# Interface mutations in a minibinder against ribonuclease VapC

Target, ribonuclease VapC: MSVVLDASAIIAMLKGERGAAKVAAEIGGARVSSVNYAEVVSHFVHAGMPEREVDAMLDPLPLTVVPADKALAQIAGRLRAATAEAGLSLGDRFCLALARRDGLPAWTSDQNWKKVADAVEVKVVAIR

Starting binder: SKEEKIRVLEEMLRKSTAAYERVAREDARENGGEAAVRAFPWLQPFLGFVLLLADLLAEVRRQ

This is the structural model for those sequences.
């Protein structure tokens, strides 16, 4: 069964941060919102990595990048009330929206997601 | 399954190694033939990830 990855989980894996091996072991068939994928790209470009090198690092990953269509955007928008107090961003809500839509667990490095898991009806796995 | 994890890790490692080697060769050529991994900090995370995959693959095979 697949998982949905937040940007922080992917970044942690690529940078060898605590939890990296857990993500890498289960990445086969993982899904990621195109919004969260953009956050990963932006992280490395902002750090100074040339765009073609970021692509070379990310393209081998066995990820299904899921477009942020209207239906997904509606779910993400509706999740604001349940998630705002925990400080979750719009990008975080797209990850949770995808996980909820697909009935899959959401993986993140942010422990605060556990506080909202029941309210958003998503199983949350903190990688560290 | 264990077999599926090994296959995924092998494929990802092979692709990531090839991508890293292309980047490193192009960078060395642009910098006068010197392999720039230690001198060029943005390559370190990429190499580190390749090494992580290799270590994880070895660990999964031992299980």
């Amino acid at each position: 069964m697949s998982v949905v990855l937040d940007a922080s989980a992917i970044i942690a894996m690529l940078k060898g941060e605590r939890g990296a091996a857990k993500v890498a072991a289960e990445i086969g068939g993982a899904r990621v919102s195109s919004v969260n994928y953009a956050e990963v790209v932006s992280h490395f470009v902002h750090a100074g990595m040339p765009e073609r090198e970021v692509d070379a690092m990310l393209d081998p990953l066995p990820l299904t990048v899921v477009p942020a269509d209207k239906a997904l955007a509606q779910i993400a928008g509706r999740l604001r009330a349940a998630t705002a107090e925990a400080g979750l961003s719009l990008g975080d809500r797209f990850c949770l929206a995808l996980a909820r839509r697909d009935g899959l667990p959401a993986w993140t490095s942010d422990q605060n997601w556990k506080k909202v898991a029941d309210a958003v009806e998503v199983k949350v796995v903190a990688i560290r | 399954s264990k077999e599926e994890k090994i296959r995924v890790l092998e494929e990802m490692l092979r692709k990531s190694t090839a991508a890293y080697e292309r980047v490193a060769r192009e960078d060395a050529r642009e910098n006068g033939g010197e392999a720039a991994v230690r001198a060029f900090p943005w390559l370190q995370p990429f190499l580190g990830f390749v090494l992580l995959l290799a270590d994880l693959l070895a660990e999964v095979r031992r299980q």

All structures and mutational effects described here come from computation, and none has been measured experimentally.

## 1. F46I+F49R+L53E

On binder helix 3, F46 rests on target A56 and M57, F49 covers target M13, L14 and L61, and L53 grazes target A24. Predicted binding is much weaker than for the starting design, which remains the incumbent.

I46 meets target E53 instead, while the binder's new glutamate only brushes target L61. R49 hydrogen-bonds to the target L14 backbone but gives up M13 and L61. Placing charges against a nonpolar patch probably contributes to the loss.

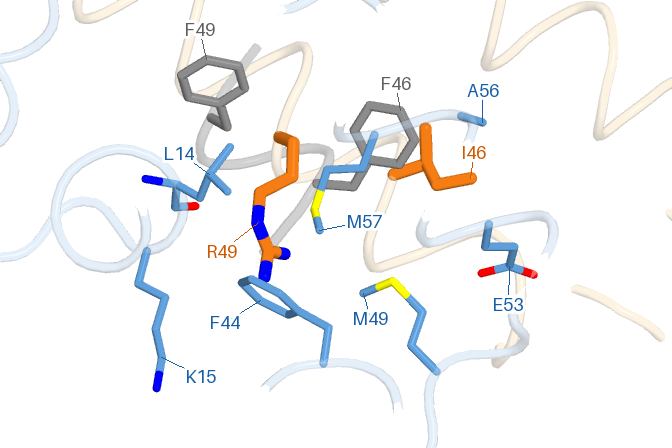
F49R and F46I near target L14, E53, A56 and M57, with old side chains gray, new ones orange and target residues blue. In every panel, a dashed line is a polar contact in that particular model; a bond that most other predictions lack is treated as absent in the text.

## 2. S16I+P45W+F49Y

Binder S16 and P45 lightly touch target P60 and L14, respectively, and F49 lies on target M13, L14 and L61. The predicted effect is neutral, so the incumbent stays.

W45 reaches target K15, F44 and A47, and Y49 retains target M13 and L14. Binder M12, A19 and V23 lose contacts, which may offset the added packing.

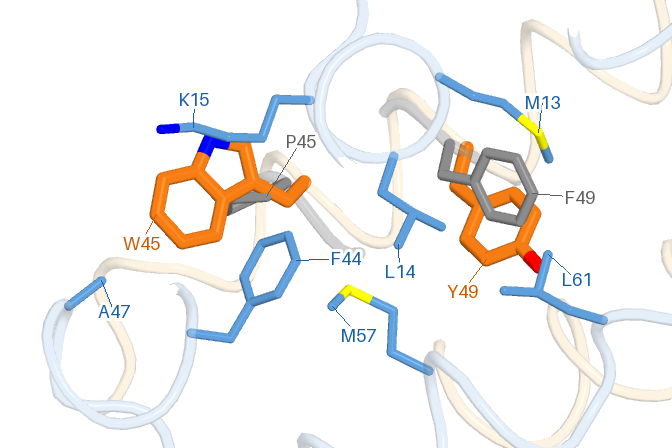
F49Y and P45W with target M13, L14, K15, F44 and A47.

## 3. K15Y

Binder K15, on helix 1, lies against target P60. Tyrosine brings a large predicted loss and is not kept. The mutant cannot be placed reliably on the target, so contacts offer no explanation.

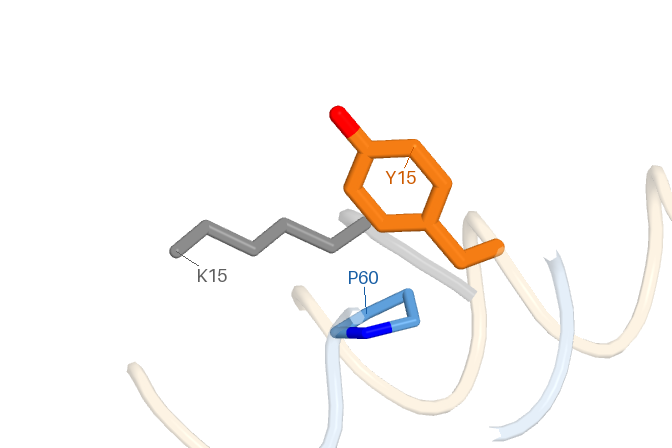
Binder K15Y beside target P60.

## 4. W42H

W42, on binder helix 3, contacts target M49, P50 and E53. The mutant is superior by the score and becomes the incumbent.

H42 keeps target P50 and hydrogen-bonds to E53, while binder L43 and P45 pick up target E53 and M49, respectively. Binder L56 moves from target A24 and A25 to A21. A smaller, more polar ring may suit this partly charged edge of the site.

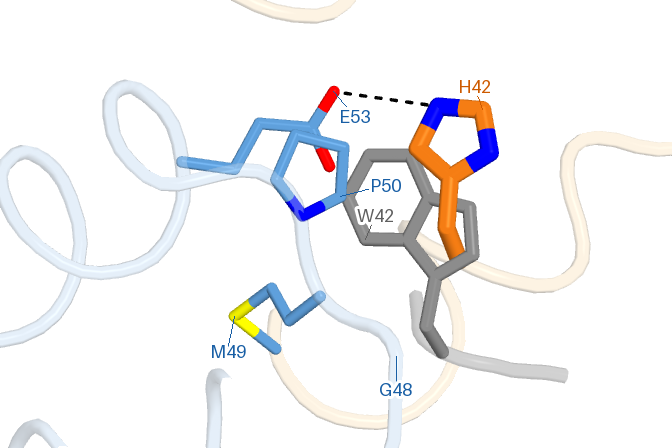
W42H with target G48, M49, P50 and E53.

## 5. S16F+E30D+F46V

Binder S16 skims target P60, E30 forms a salt bridge with target R52, and F46 sits on target A56 and M57. The predicted effect is strongly negative, and the incumbent stands.

F16 gains target L14, M57, P60 and L61, but D30 loses the salt bridge and V46 keeps only M57. Shortening these two side chains may cost more than the new ring supplies.

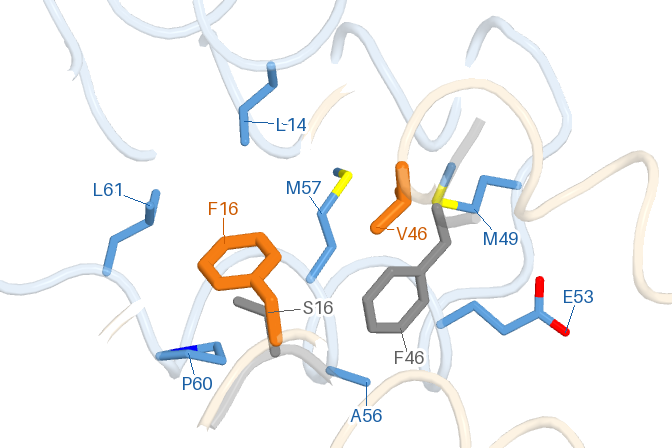
S16F and F46V with target L14, A56, M57, P60 and L61.

## 6. A19I+V23K+H42F

Binder A19 touches target A56, V23 touches target E53, and H42 contacts target P50 and hydrogen-bonds to E53. The combination is expected to reduce affinity greatly and is set aside.

The binder shifts, placing F42 against target K15, F44 and A47 and breaking the salt bridges from binder E26 and D27 to target R52. Added bulk on helix 1 or the nonpolar ring at 42 could drive the displacement.

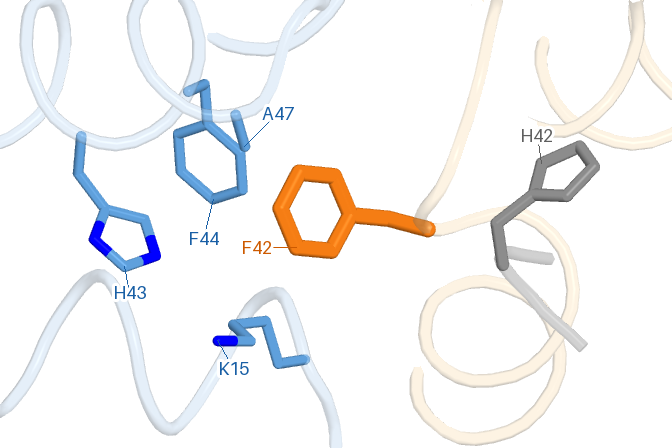
H42F with target K15, H43, F44 and A47, the old binder superimposed on the new pose.

## 7. V8W

On binder helix 1, V8 sits against G28 in a target loop. This mutant is far inferior by the score and is dropped. No dependable bound structure emerges, so the idea that tryptophan is too large here remains conjecture.

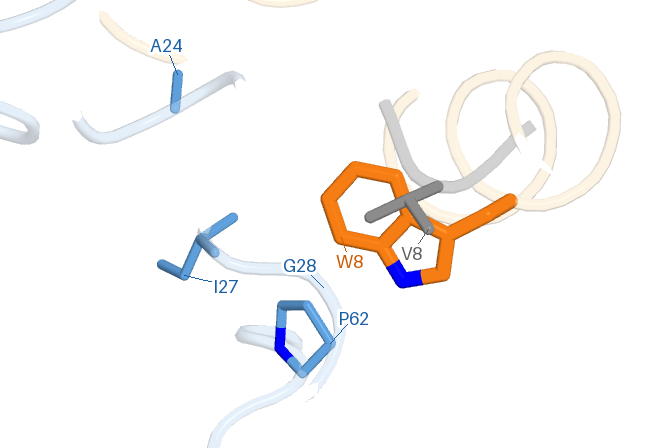
V8W with target A24, I27, G28 and P62.

## 8. R22E+L43R+F49K

Binder R22 marginally contacts target A56, L43 leans on target E53, and F49 covers target M13, L14 and L61. Predicted binding is far weaker, leaving the incumbent in place.

E22 has no stable partner. R43 pairs with target E53 but approaches the like-charged R52. K49 retains target L14 and hydrogen-bonds to the M57 backbone, losing M13 and L61. As in mutant 1, a backbone hydrogen bond seems a poor exchange for aromatic packing, although neither mutant isolates position 49.

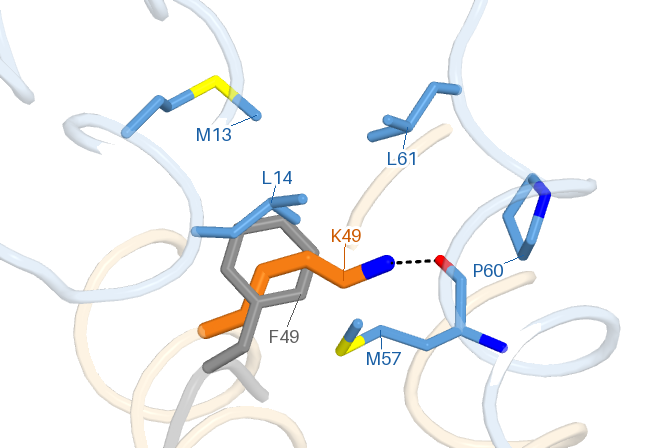
F49K with target M13, L14, M57 and L61.

## 9. K5I

Binder K5, early in helix 1, touches target A25 and forms a salt bridge with target E26. Predicted binding is essentially unchanged, and lysine stays.

I5 preserves the A25 contact without the charge pair. This salt bridge appears to add little, perhaps because water competes for both charges.

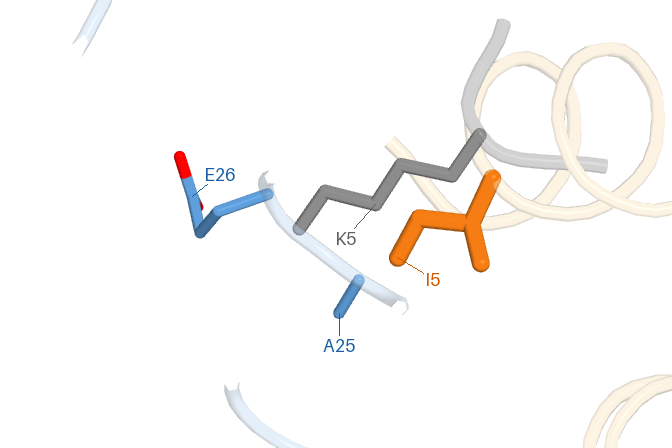
K5I with target A25 and E26.

## 10. F46I

Binder F46, which spans target A56 and M57, is now mutated alone. The result is a predicted loss, so phenylalanine is retained.

I46 holds only target M57, and binder L43 loses target E53. The β-branched side chain probably cannot cover this stretch of target helix as the ring does, consistent with valine in mutant 5.

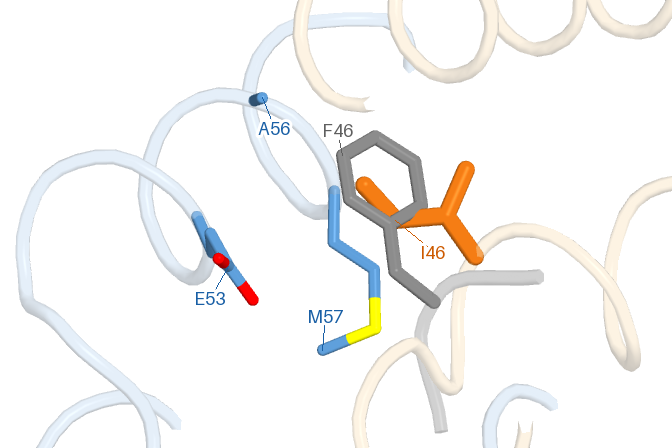
F46I with target E53, A56 and M57.

## 11. E4R+M12L+P45L

Binder E4 has no persistent target contact, M12 lies on target I27, L61 and P62, and P45 touches target M49. Together the mutations are expected to enhance affinity greatly, and all three join W42H in the incumbent.

R4 just reaches target G28 and G29, L12 fits along the target P60–L61–P62 loop, and L45 engages target F44 and M57. Binder L56 returns to target A24 and A25. Better nonpolar fit and removal of a proline from helix 3 are plausible causes, but no single mutation can be credited.

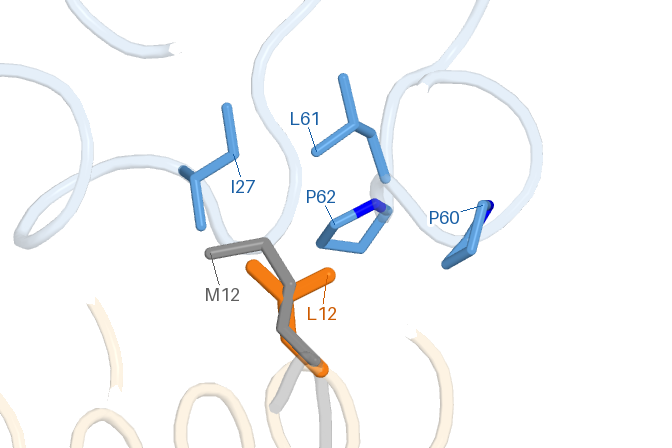
M12L with target I27, P60, L61 and P62.

## 12. F49L

Binder F49 covers target M13, L14 and L61. With leucine the predicted effect is negative, and the incumbent is kept.

L49 makes only glancing contact with target M13 and L14, and binder L45 loses target M57. Hydrophobicity alone seems insufficient. The patch appears to favor the reach of an aromatic ring, in keeping with the tolerated tyrosine in mutant 2.

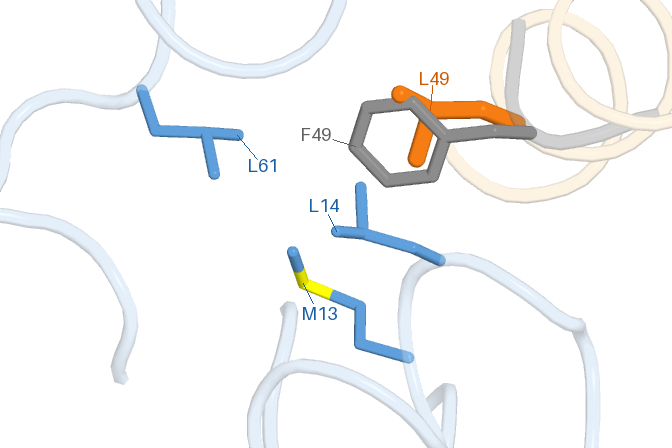
F49L with target M13, L14 and L61.

## 13. V23A

V23, on binder helix 1, rests against target E53. The mutant is comparable by the score and is not adopted.

A23 scarcely reaches target E53, but binder L43 and F46 now contact that residue and may compensate.

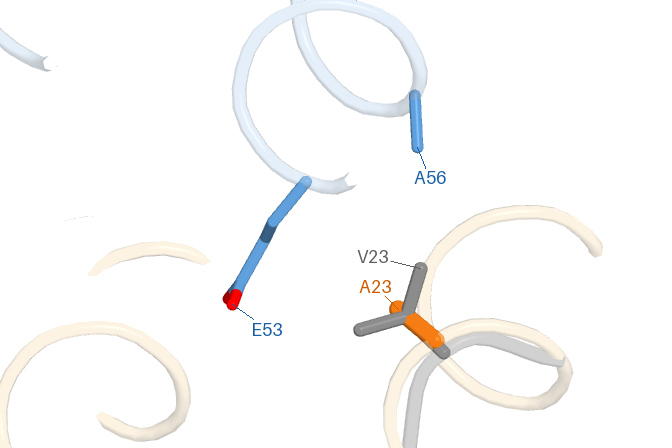
V23A with target E53 and A56.

## 14. F40N

Binder F40, in the loop before helix 3, makes no lasting contact with the target. Predicted binding is stronger with asparagine, and this mutant becomes the incumbent.

N40 only brushes target E53. Binder H42 trades target P50 and the E53 hydrogen bond for packing and a backbone hydrogen bond at target G48. Binder V23 gains target A56, while D27 loses its salt bridge to target R52. The benefit may be indirect, since the contacts of N40 itself do not explain it.

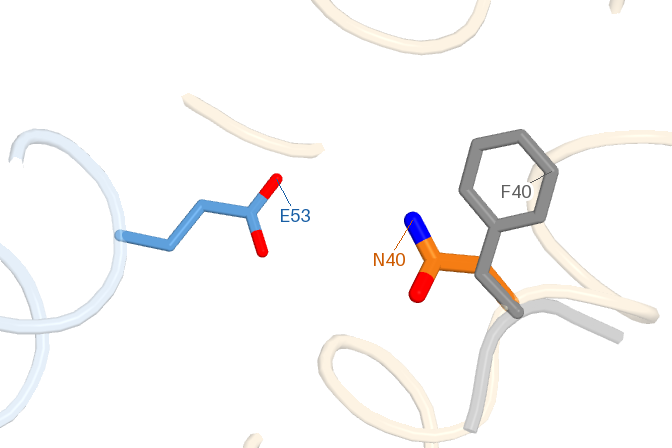
F40N beside target E53.

## 15. R22D

R22, on binder helix 1, grazes target A56. Reversing its charge gives no clear predicted gain or loss, and arginine remains. D22 finds no regular partner, suggesting that this position is peripheral.

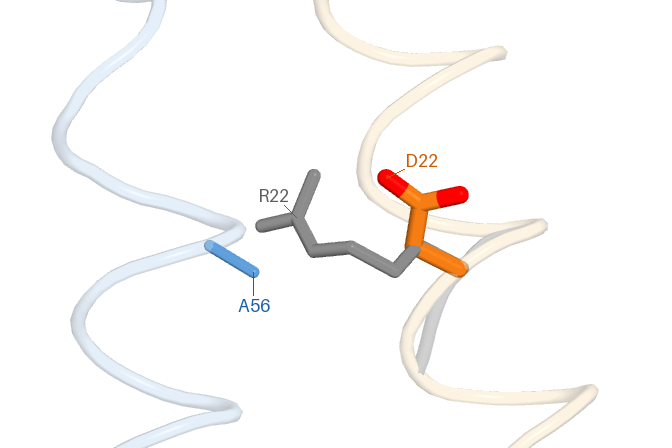
R22D beside target A56.

## 16. L45V

Binder L45 contacts target F44 and M57. Expected affinity is about the same with valine, and the incumbent is unchanged.

V45 touches target K15 instead, while binder H42 and L52 gain target A47 and A20, respectively. These contacts may balance those lost, so leucine's particular packing appears dispensable.

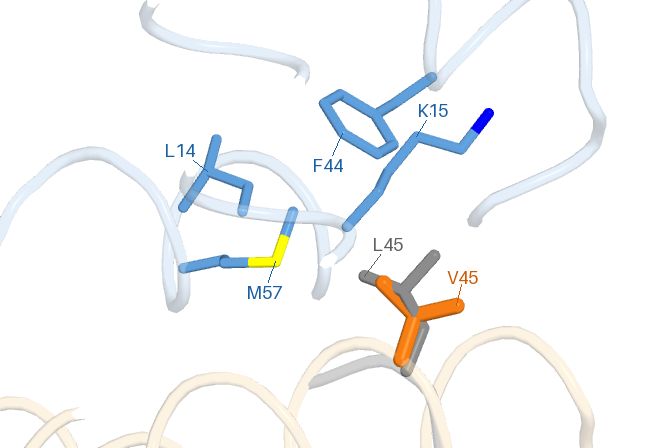
L45V with target L14, K15, F44 and M57.

## Best design and what the predictions favor

The best design is mutant 14, which carries E4R+M12L+F40N+W42H+P45L. It is far superior to the start by the score, and its interface is modelled with confidence.

Final binder: SKERKIRVLEELLRKSTAAYERVAREDARENGGEAAVRANPHLQLFLGFVLLLADLLAEVRRQ

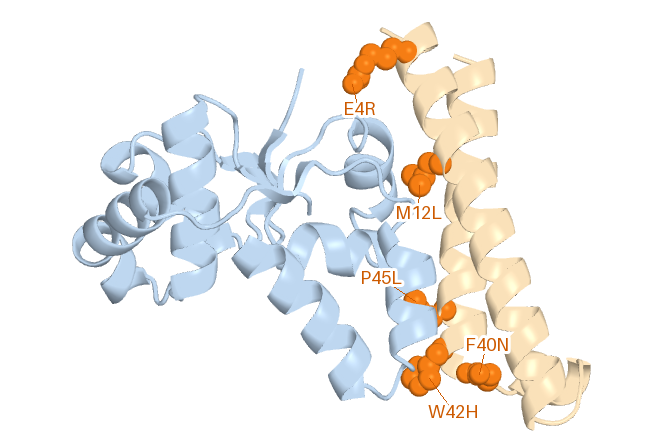
The final complex, with the target pale blue, the binder pale orange and side chains that differ from the start as orange spheres.

The predictions favor an aromatic core on binder helix 3, with F46 over target A56 and M57 and F49 over target M13, L14 and L61. An aliphatic replacement at either position alone weakens predicted binding. Nonpolar binder residues extend this core: L12 on the target P60–P62 loop, leucine or valine at 45, and L56 on target A24 and A25. Support for L12 comes only from a combined mutant, and L56 is never varied.

At the edge, the predictions prefer polar histidine at binder position 42 and asparagine at 40 to the original large hydrophobic rings. Binder E26 and E30 pair with target R52, and mutants that lose these pairs fare poorly, though each carries several mutations. Binder positions 5 and 22 tolerate the substitutions tried, and 23 accepts alanine.

The predictions argue against bulky aromatics in place of binder V8 or K15, smaller side chains at 46 or 49 and, on the evidence of combined mutants, positive charge at 49.